The target is an HTH cro/C1-type domain-containing protein, or one domain of it: MALKTRMKEYRARYQMSQEDLAGLVGVRRETIGNLEKGRYNPSLKLAMDIARVFETTVEELFWFTEE

The starting binder is a nanobody, numbered sequentially along its chain: QVKLEESGGGLVQAGRSLRLSCAASEHLFKLLGSGWFRQAPGKERESVAVINREGDRTSYADSVKGRFTISRDNAKKTLYLQMNSLKPEDTAVYYCAAVSLSRGSGFSWGQGTQVTVSS

Structure prediction before any mutation:
């Protein structure tokens, strides 16, 4: 199962850097970068916080596919 | 929904300083995060500076690093942007923005305050 995300697309809509999003949700920039690459599964809290920033749902933002 | 009101904009000569204030209807520690965005005529709104809920992490646009400082006063429910060494390129409408912890969030935006930097 591989994590997929639309974070980069949403972040671009707001003209926000990875550092900006990380600052808003209280994590390191590297955490956002790795998440955008699907390198780990986010905590429920982190996923929900990012969805709040982008006024969307966790399910619109993240999903899994076969590797 | 948090209400946000900017103040402190105006006309200023290049090289001078200006401090923007944003009054919030909620305590800042009840917000996921907050920040300042700006929009110049004919351009898209862009992030300028953001600060997290705890106030211990910030981020700045490359074009303002070292010149602008975001800060806040939790007791006054106020977010600030100190803008030093202003340049004509900083001319824009500046918006205060915040994301609440409440369900149905997204960015809440202020009305904007004009900053005009003359050469």
């Amino acid at each position: 199962m591989a994590l997929k995300t639309r974070m980069k697309e949403y972040r671009a809509r707001y003209q926000m850097s990875q550092e900006d999003l990380a600052g808003l949700v209280g994590v390191r920039r590297e955490t956002i970068g790795n998440l955008e690459k699907g390198r780990y599964n986010p905590s429920l809290k982190l996923a929900m916080d990012i969805a709040r920033v982008f006024e969307t749902t966790v399910e619109e933002l993240f999903w899994f596919t076969e590797e | 929904q948090v209400k946000l009101e900017e103040s402190g904009g105006g006309l200023v000569q290049a090289g001078r300083s200006l401090r923007l204030s944003c009054a919030a209807s909620e305590h800042l520690f009840k917000l996921l995060g907050s920040g300042w965005f700006r929009q110049a005529p004919g351009k898209e709104r862009e992030s300028v500076a953001v600060i997290n809920r705890e106030g211990d992490r910030t981020s700045y646009a490359d074009s303002v690093k070292g010149r602008f400082t975001i800060s806040r006063d939790n007791a006054k429910k106020t977010l600030y942007l100190q803008m030093n060494s202003l340049k004509p390129e900083d001319t824009a409408v500046y918006y205060c923005a915040a994301v609440s912890l409440s369900r149905g969030s997204g960015f809440s935006w202020g009305q904007g305050t004009q900053v005009t930097v003359s050469s």

All structures here are computed, and every statement about binding comes from a prediction rather than a measurement.

## Position 34

What happens when the binder's Ser34, a CDR1 residue that grazes target Leu24, changes to Gln? The mutant ranks about level with the parent, meaning the best design so far, and is not kept. Gln34 also just grazes Leu24, while binder Arg57 loses contact with target Gly26 and Val27.

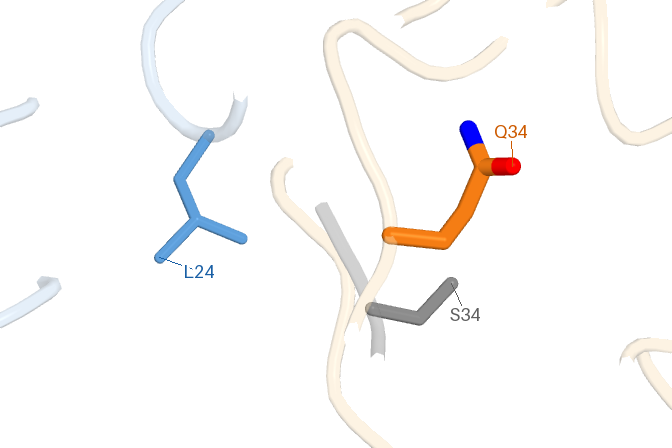
Ser34 to Gln beside Leu24, with the old side chain gray, the new one orange and target residues blue. Each close-up shows one of several predicted models, with close polar atoms joined by dashes; the text counts only contacts that most of the models share.

## Position 50

How does Val50 to Tyr fare in CDR2, where the valine rests on target Asp20 and Leu24? Predicted binding is weaker. The mutant cannot be placed with confidence, perhaps because the ring is too large for this space.

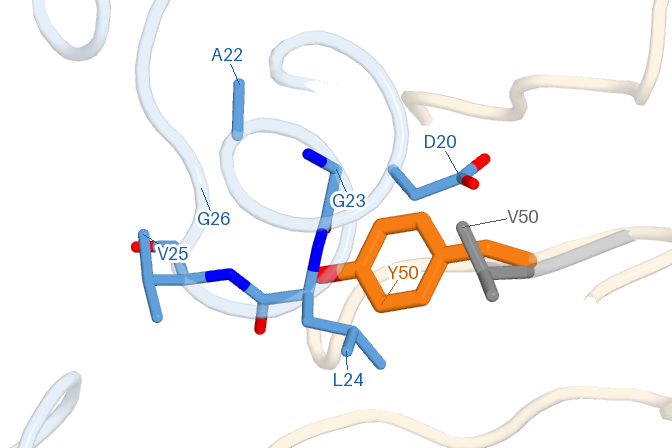
Val50 to Tyr, overlaid on the parent's pose near target Asp20, Gly23 and Leu24.

## Positions 59 and 107

What comes of pairing Ser59 to Pro with Phe107 to Met? In CDR2, Ser59 touches target Glu19 and hydrogen-bonds to Asp20; in CDR3, Phe107 lies against target Tyr14, Met16, Leu24 and Val53.

Computed binding hardly moves, and the parent stays. Pro59 retains Glu19 without the hydrogen bond, Met107 retains Met16 and Val53, and binder Arg57 leaves target Gly26 and Val27. These losses do not explain the level result.

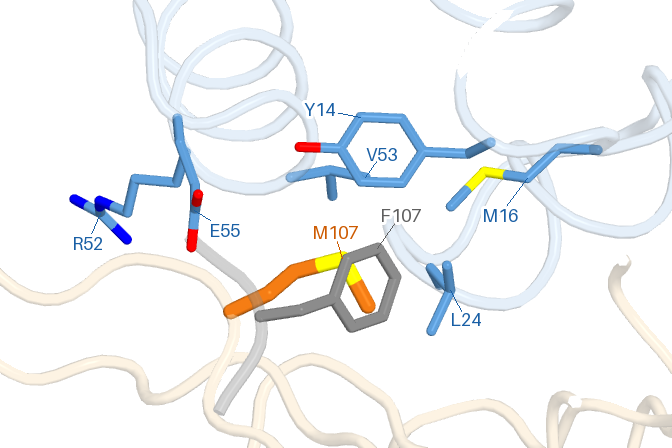
Phe107 to Met among target Tyr14, Met16, Leu24 and Val53.

## Positions 32 and 33

What about Leu32 to Ile with Gly33 to Leu, where the CDR1 leucine meets target Asp49 and the glycine brushes Leu24? This mutant ranks lower and has no reliable pose. A side chain at 33 may crowd the target, but the two effects cannot be separated.

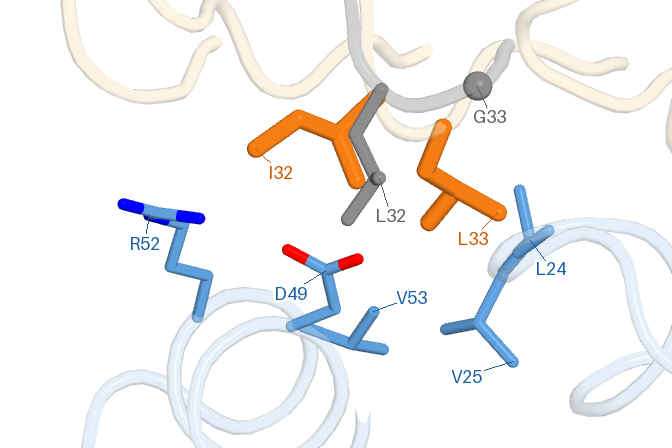
Leu32 to Ile and Gly33 to Leu, overlaid on the parent's pose near target Leu24, Val25 and Asp49.

## Position 101

Does Leu101 to Val matter, given that this CDR3 leucine hydrogen-bonds to target Arg52 through the backbone? The modelled interface improves, making this the new parent.

Val101 only skims target Lys45, but the pose shifts. Binder Gly33 gains a backbone-to-backbone hydrogen bond with target Leu24, binder Phe37 reaches that same leucine, and binder Glu46 hydrogen-bonds to target Gln15. Binder Leu32, Ser47 and Arg57 let go of target Asp49, Asp20 and Gly26, respectively. The benefit probably comes from the new seating.

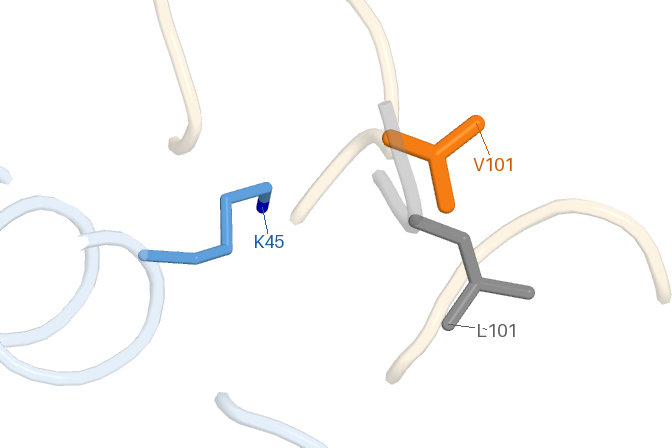
Leu101 to Val near target Lys45, with the old binder overlaid on the new pose.

## Position 99

With CDR3's Val99 now against target Leu24 and Asp49, what does Val99 to Leu do? Computed binding goes up, and the substitution is kept. Leu99 contacts target Val25 and Asp49, and binder Ser47 regains its hydrogen bond to target Asp20, though binder Phe107 slips off target Arg52. Leucine's slightly longer reach seems to suit this partly hydrophobic patch.

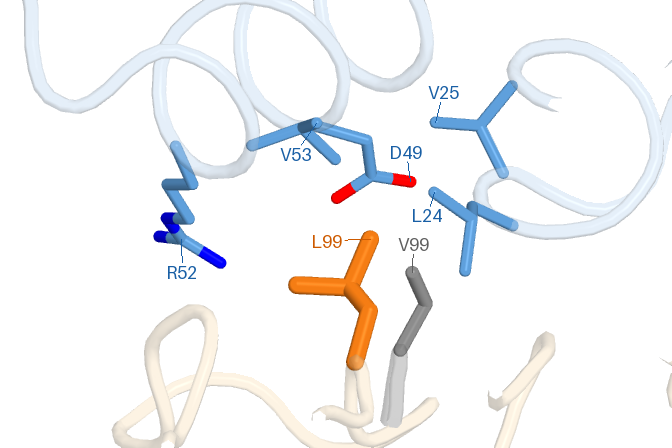
Val99 to Leu among target Leu24, Val25, Asp49 and Val53.

## Position 52

Binder Asn52, in CDR2, scarcely meets target Gly23, so what follows from Asn52 to Lys? The mutant is a poorer predicted binder. Lys52 forms a salt bridge with target Glu19 and presses on Gly23. However, the hydrogen bonds from binder Gly33 and Ser47 disappear, as does binder Ser59's contact with Glu19. Those losses may outweigh the new contacts.

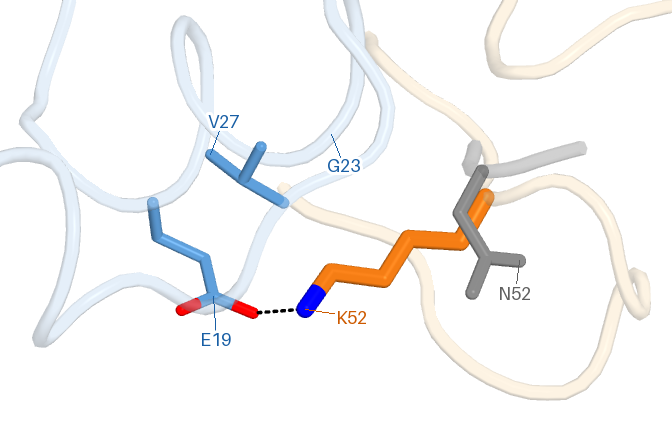
Asn52 to Lys beside target Glu19, Gly23 and Val27.

## Position 32

How does the design respond to Leu32 to Phe, with the leucine now leaning on target Val25? Predicted binding is far weaker, and no dependable pose emerges. A rigid ring may not fit at this edge of CDR1.

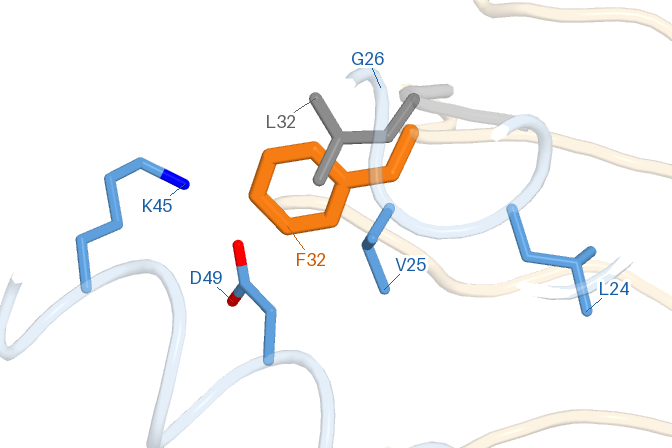
Leu32 to Phe near target Val25, Lys45 and Asp49.

## Positions 59 and 99

What if Ser59 to Tyr accompanies Leu99 to Met? The serine contacts target Glu19 and Asp20, and the leucine target Val25 and Asp49.

The modelled interface deteriorates sharply, leaving the pose uncertain. Tyrosine adds bulk and methionine changes the packing shape; either could be responsible.

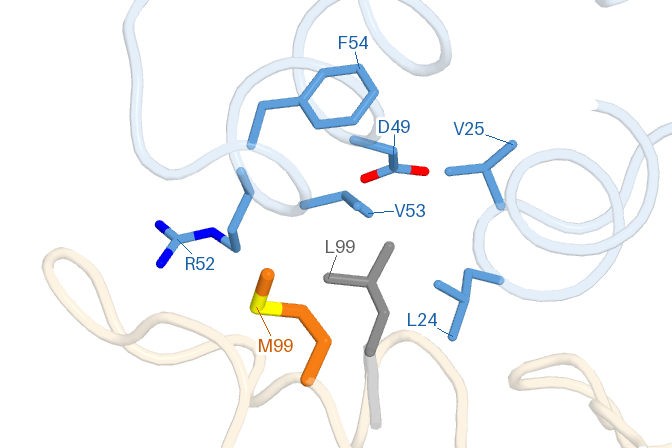
Leu99 to Met near target Val25, Asp49, Arg52 and Val53.

## Position 107

What is the effect of Phe107 to Leu, where the ring covers target Leu24 and Val53? The mutant ranks higher and becomes the parent. Leu107 retains Val53, binder Leu99 trades target Asp49 for Val53, and binder Ser100 gains a backbone hydrogen bond to target Arg52. The compact, branched side chain may let CDR3 settle against this helix.

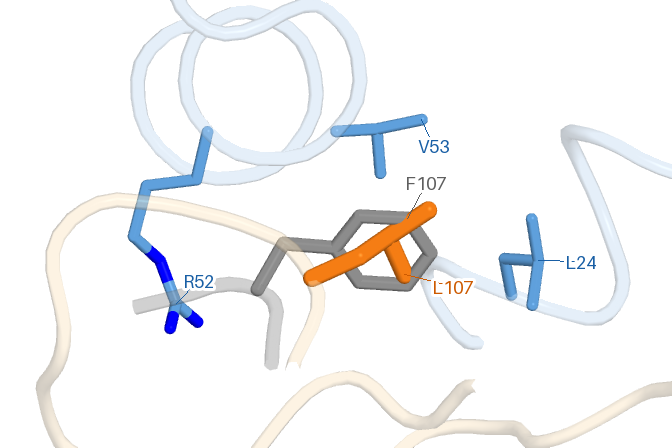
Phe107 to Leu beside target Leu24, Arg52 and Val53.

## Positions 103 and 106

How do Arg103 to Pro and Gly106 to Arg act together in CDR3? Both original residues lightly touch target Arg52, and the glycine also brushes Glu55.

Predicted binding is stronger, so both carry forward. Pro103 has no lasting target contact, and Arg106 only skims Glu55. Elsewhere, binder Arg45, Glu46 and Leu99 pick up contacts with target Tyr14, Gln15 and Asp49, respectively. Loop stiffening or better charge placement could contribute, but neither substitution is tested alone.

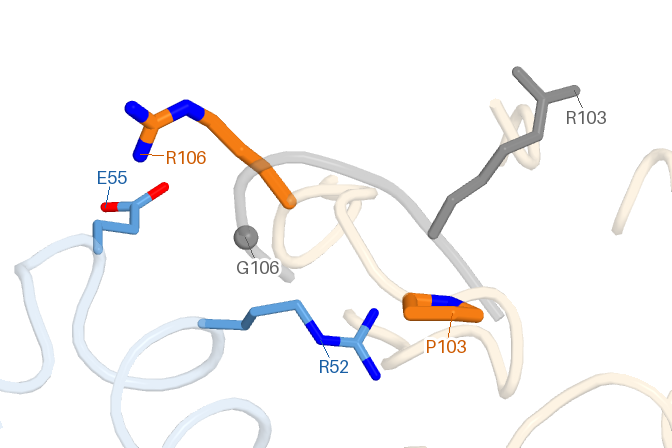
Arg103 to Pro and Gly106 to Arg near target Arg52 and Glu55.

## Position 100

What does Ser100 to Pro do at a site that hydrogen-bonds to target Arg52 through the backbone? The ranking is essentially unchanged, and the parent stands. Pro100 preserves the bond, presumably through its carbonyl oxygen.

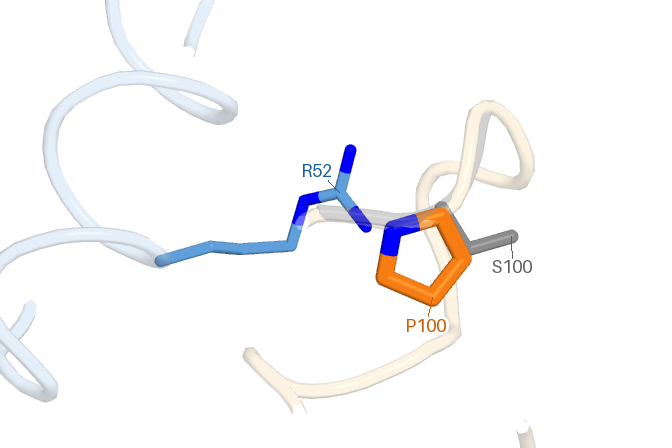
Ser100 to Pro beside target Arg52.

## Position 52 again

How does binder Asn52 to Leu fare, given the asparagine's faint contact with target Gly23? Computed binding goes down steeply, with no trustworthy pose. Together with the lysine result, this suggests that the site prefers a short polar side chain.

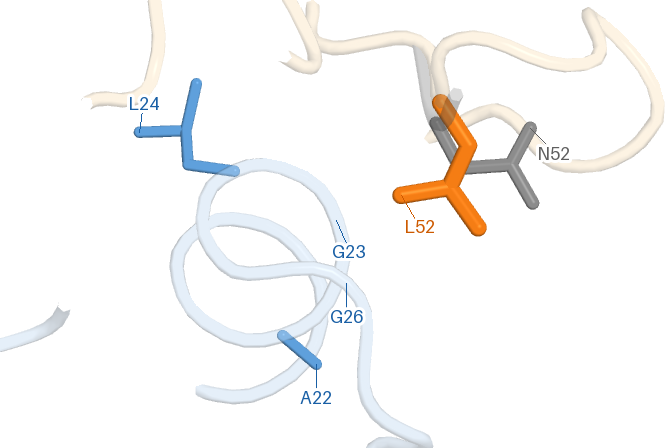
Asn52 to Leu, overlaid on the parent's pose near target Gly23, Leu24 and Gly26.

## Positions 53 and 102

What results from Arg53 to Gln with Ser102 to Asp? Binder Arg53, in CDR2, makes no consistent target contact, while Ser102 in CDR3 has a backbone hydrogen bond to target Arg52.

The mutant is a better predicted binder and replaces the parent. Gln53 remains out of contact and Asp102 keeps the bond, so contacts do not explain the gain. Reduced positive charge might help, but the credit cannot be divided.

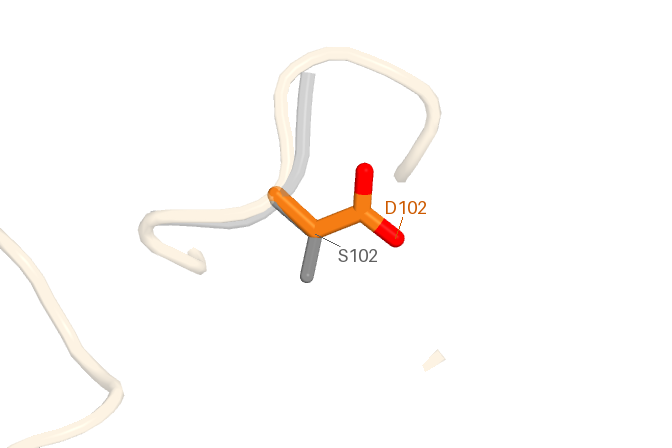
Ser102 to Asp, with no target residue near enough to be drawn.

## Positions 33 and 59

What happens with Gly33 to Asn plus Ser59 to Thr? The glycine bonds backbone to backbone with target Leu24, and the serine touches target Glu19 and hydrogen-bonds to Asp20.

The mutant ranks much lower and cannot be positioned reliably. Any side chain at 33 may obstruct the close backbone approach, though threonine could share the blame.

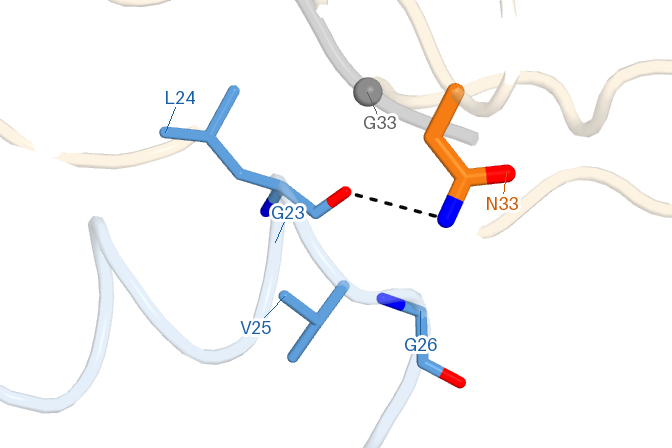
Gly33 to Asn near target Gly23, Leu24, Val25 and Gly26.

## Position 99 again

With Leu99 nestled among target Val25, Asp49, Arg52 and Val53, what does Leu99 to Tyr bring? It yields a far poorer predicted binder without a convincing pose. A space that suits leucine better than valine probably cannot hold an aromatic ring.

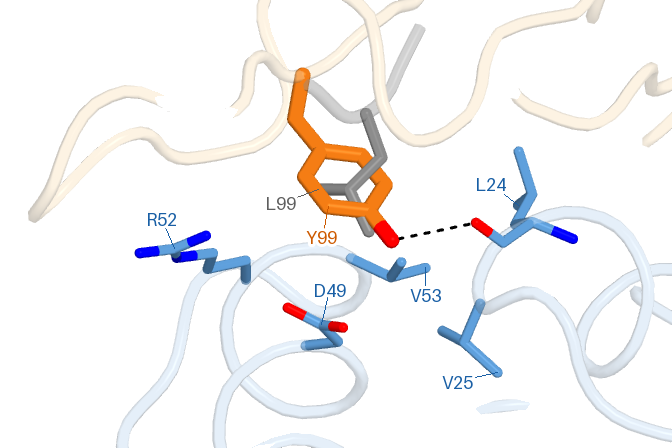
Leu99 to Tyr among target Val25, Asp49, Arg52 and Val53.

## Position 32 again

What about Leu32 to Lys, now that the leucine only skirts target Gly23 through Gly26, Lys45, Asp49 and Arg52? The modelled interface deteriorates.

Lys32 lies against Val25 and forms a salt bridge with Asp49, but sits near the like charges of Lys45 and Arg52. Binder Arg106 gains a salt bridge to target Glu55, while binder Arg45, Leu99 and Trp109 lose target Tyr14, Asp49 and Glu55, respectively. Repulsion and lost contacts plausibly outweigh both bridges.

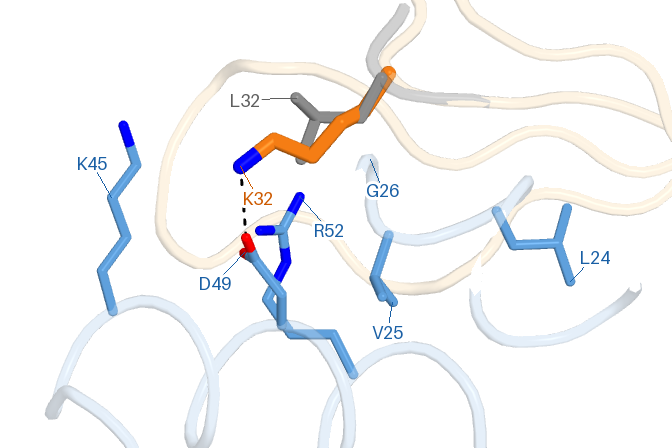
Leu32 to Lys near target Val25, Lys45, Asp49 and Arg52.

## Position 104

Does Gly104 to Ser matter at a CDR3 site with no stable target contact? Predicted binding stays about the same, and the parent is retained. Ser104 likewise stays clear of the target.

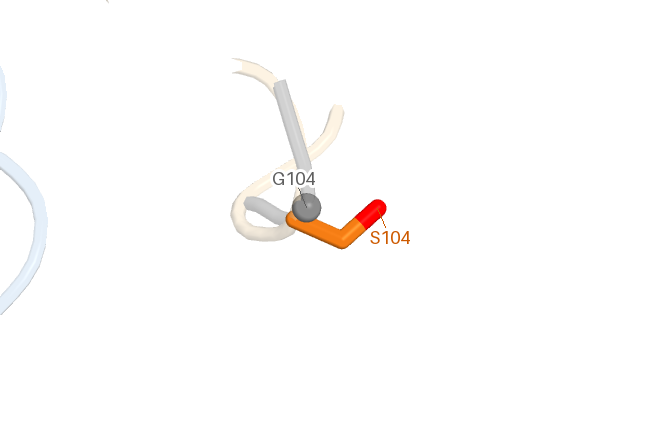
Gly104 to Ser, with no target residue close enough to appear.

## Position 105

What does Ser105 to Asp change, where the serine has a backbone hydrogen bond to target Arg52? The mutant ranks alongside the parent and is not adopted. Asp105 keeps the bond, and its charge brings no evident advantage.

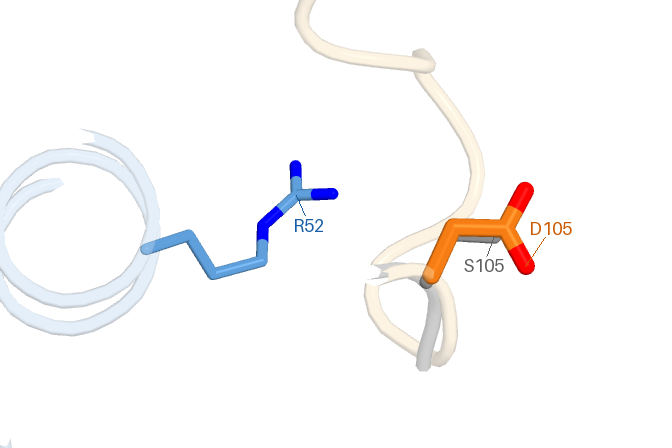
Ser105 to Asp beside target Arg52.

## What the target wants

The best design carries Val99 to Leu, Leu101 to Val, Ser102 to Asp, Arg103 to Pro, Gly106 to Arg, Phe107 to Leu and Arg53 to Gln. It ranks far higher than the start, with a confidently modelled interface.

Its sequence is: QVKLEESGGGLVQAGRSLRLSCAASEHLFKLLGSGWFRQAPGKERESVAVINQEGDRTSYADSVKGRFTISRDNAKKTLYLQMNSLKPEDTAVYYCAALSVDPGSRLSWGQGTQVTVSS

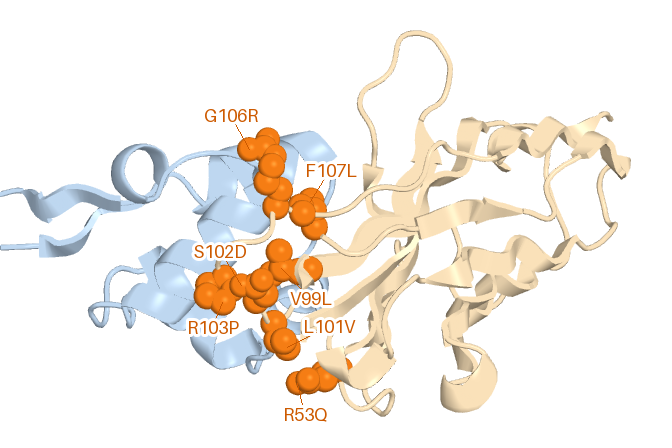
The final complex, with the target pale blue, the binder pale orange and side chains that differ from the start as orange spheres.

The predictions favor medium-sized aliphatic side chains around target Val53: leucine at binder position 99, which also reaches Val25, Asp49 and Arg52, and leucine at 107. Target Arg52 takes backbone hydrogen bonds from binder positions 100, 102 and 105, where side-chain identity seems less important. Valine is preferred to leucine at 101, apparently for the pose it allows.

Along the target helix from Glu19 to Leu24, the models favor keeping the binder's small residues: Gly33 for its backbone bond, Val50 for packing, Asn52 near Gly23, and Ser47 and Ser59 for hydrogen bonds to Asp20. Framework Phe37, Arg45, Glu46 and Ser47 cover target Tyr14 through Met16, and binder Trp109 hydrogen-bonds to target Glu55.

The predictions argue against aromatic rings at binder positions 32, 50 and 99, lysine or leucine at 52, and probably any side chain at 33. They also disfavor a salt bridge that costs existing contacts or puts positive charge beside target Lys45 and Arg52.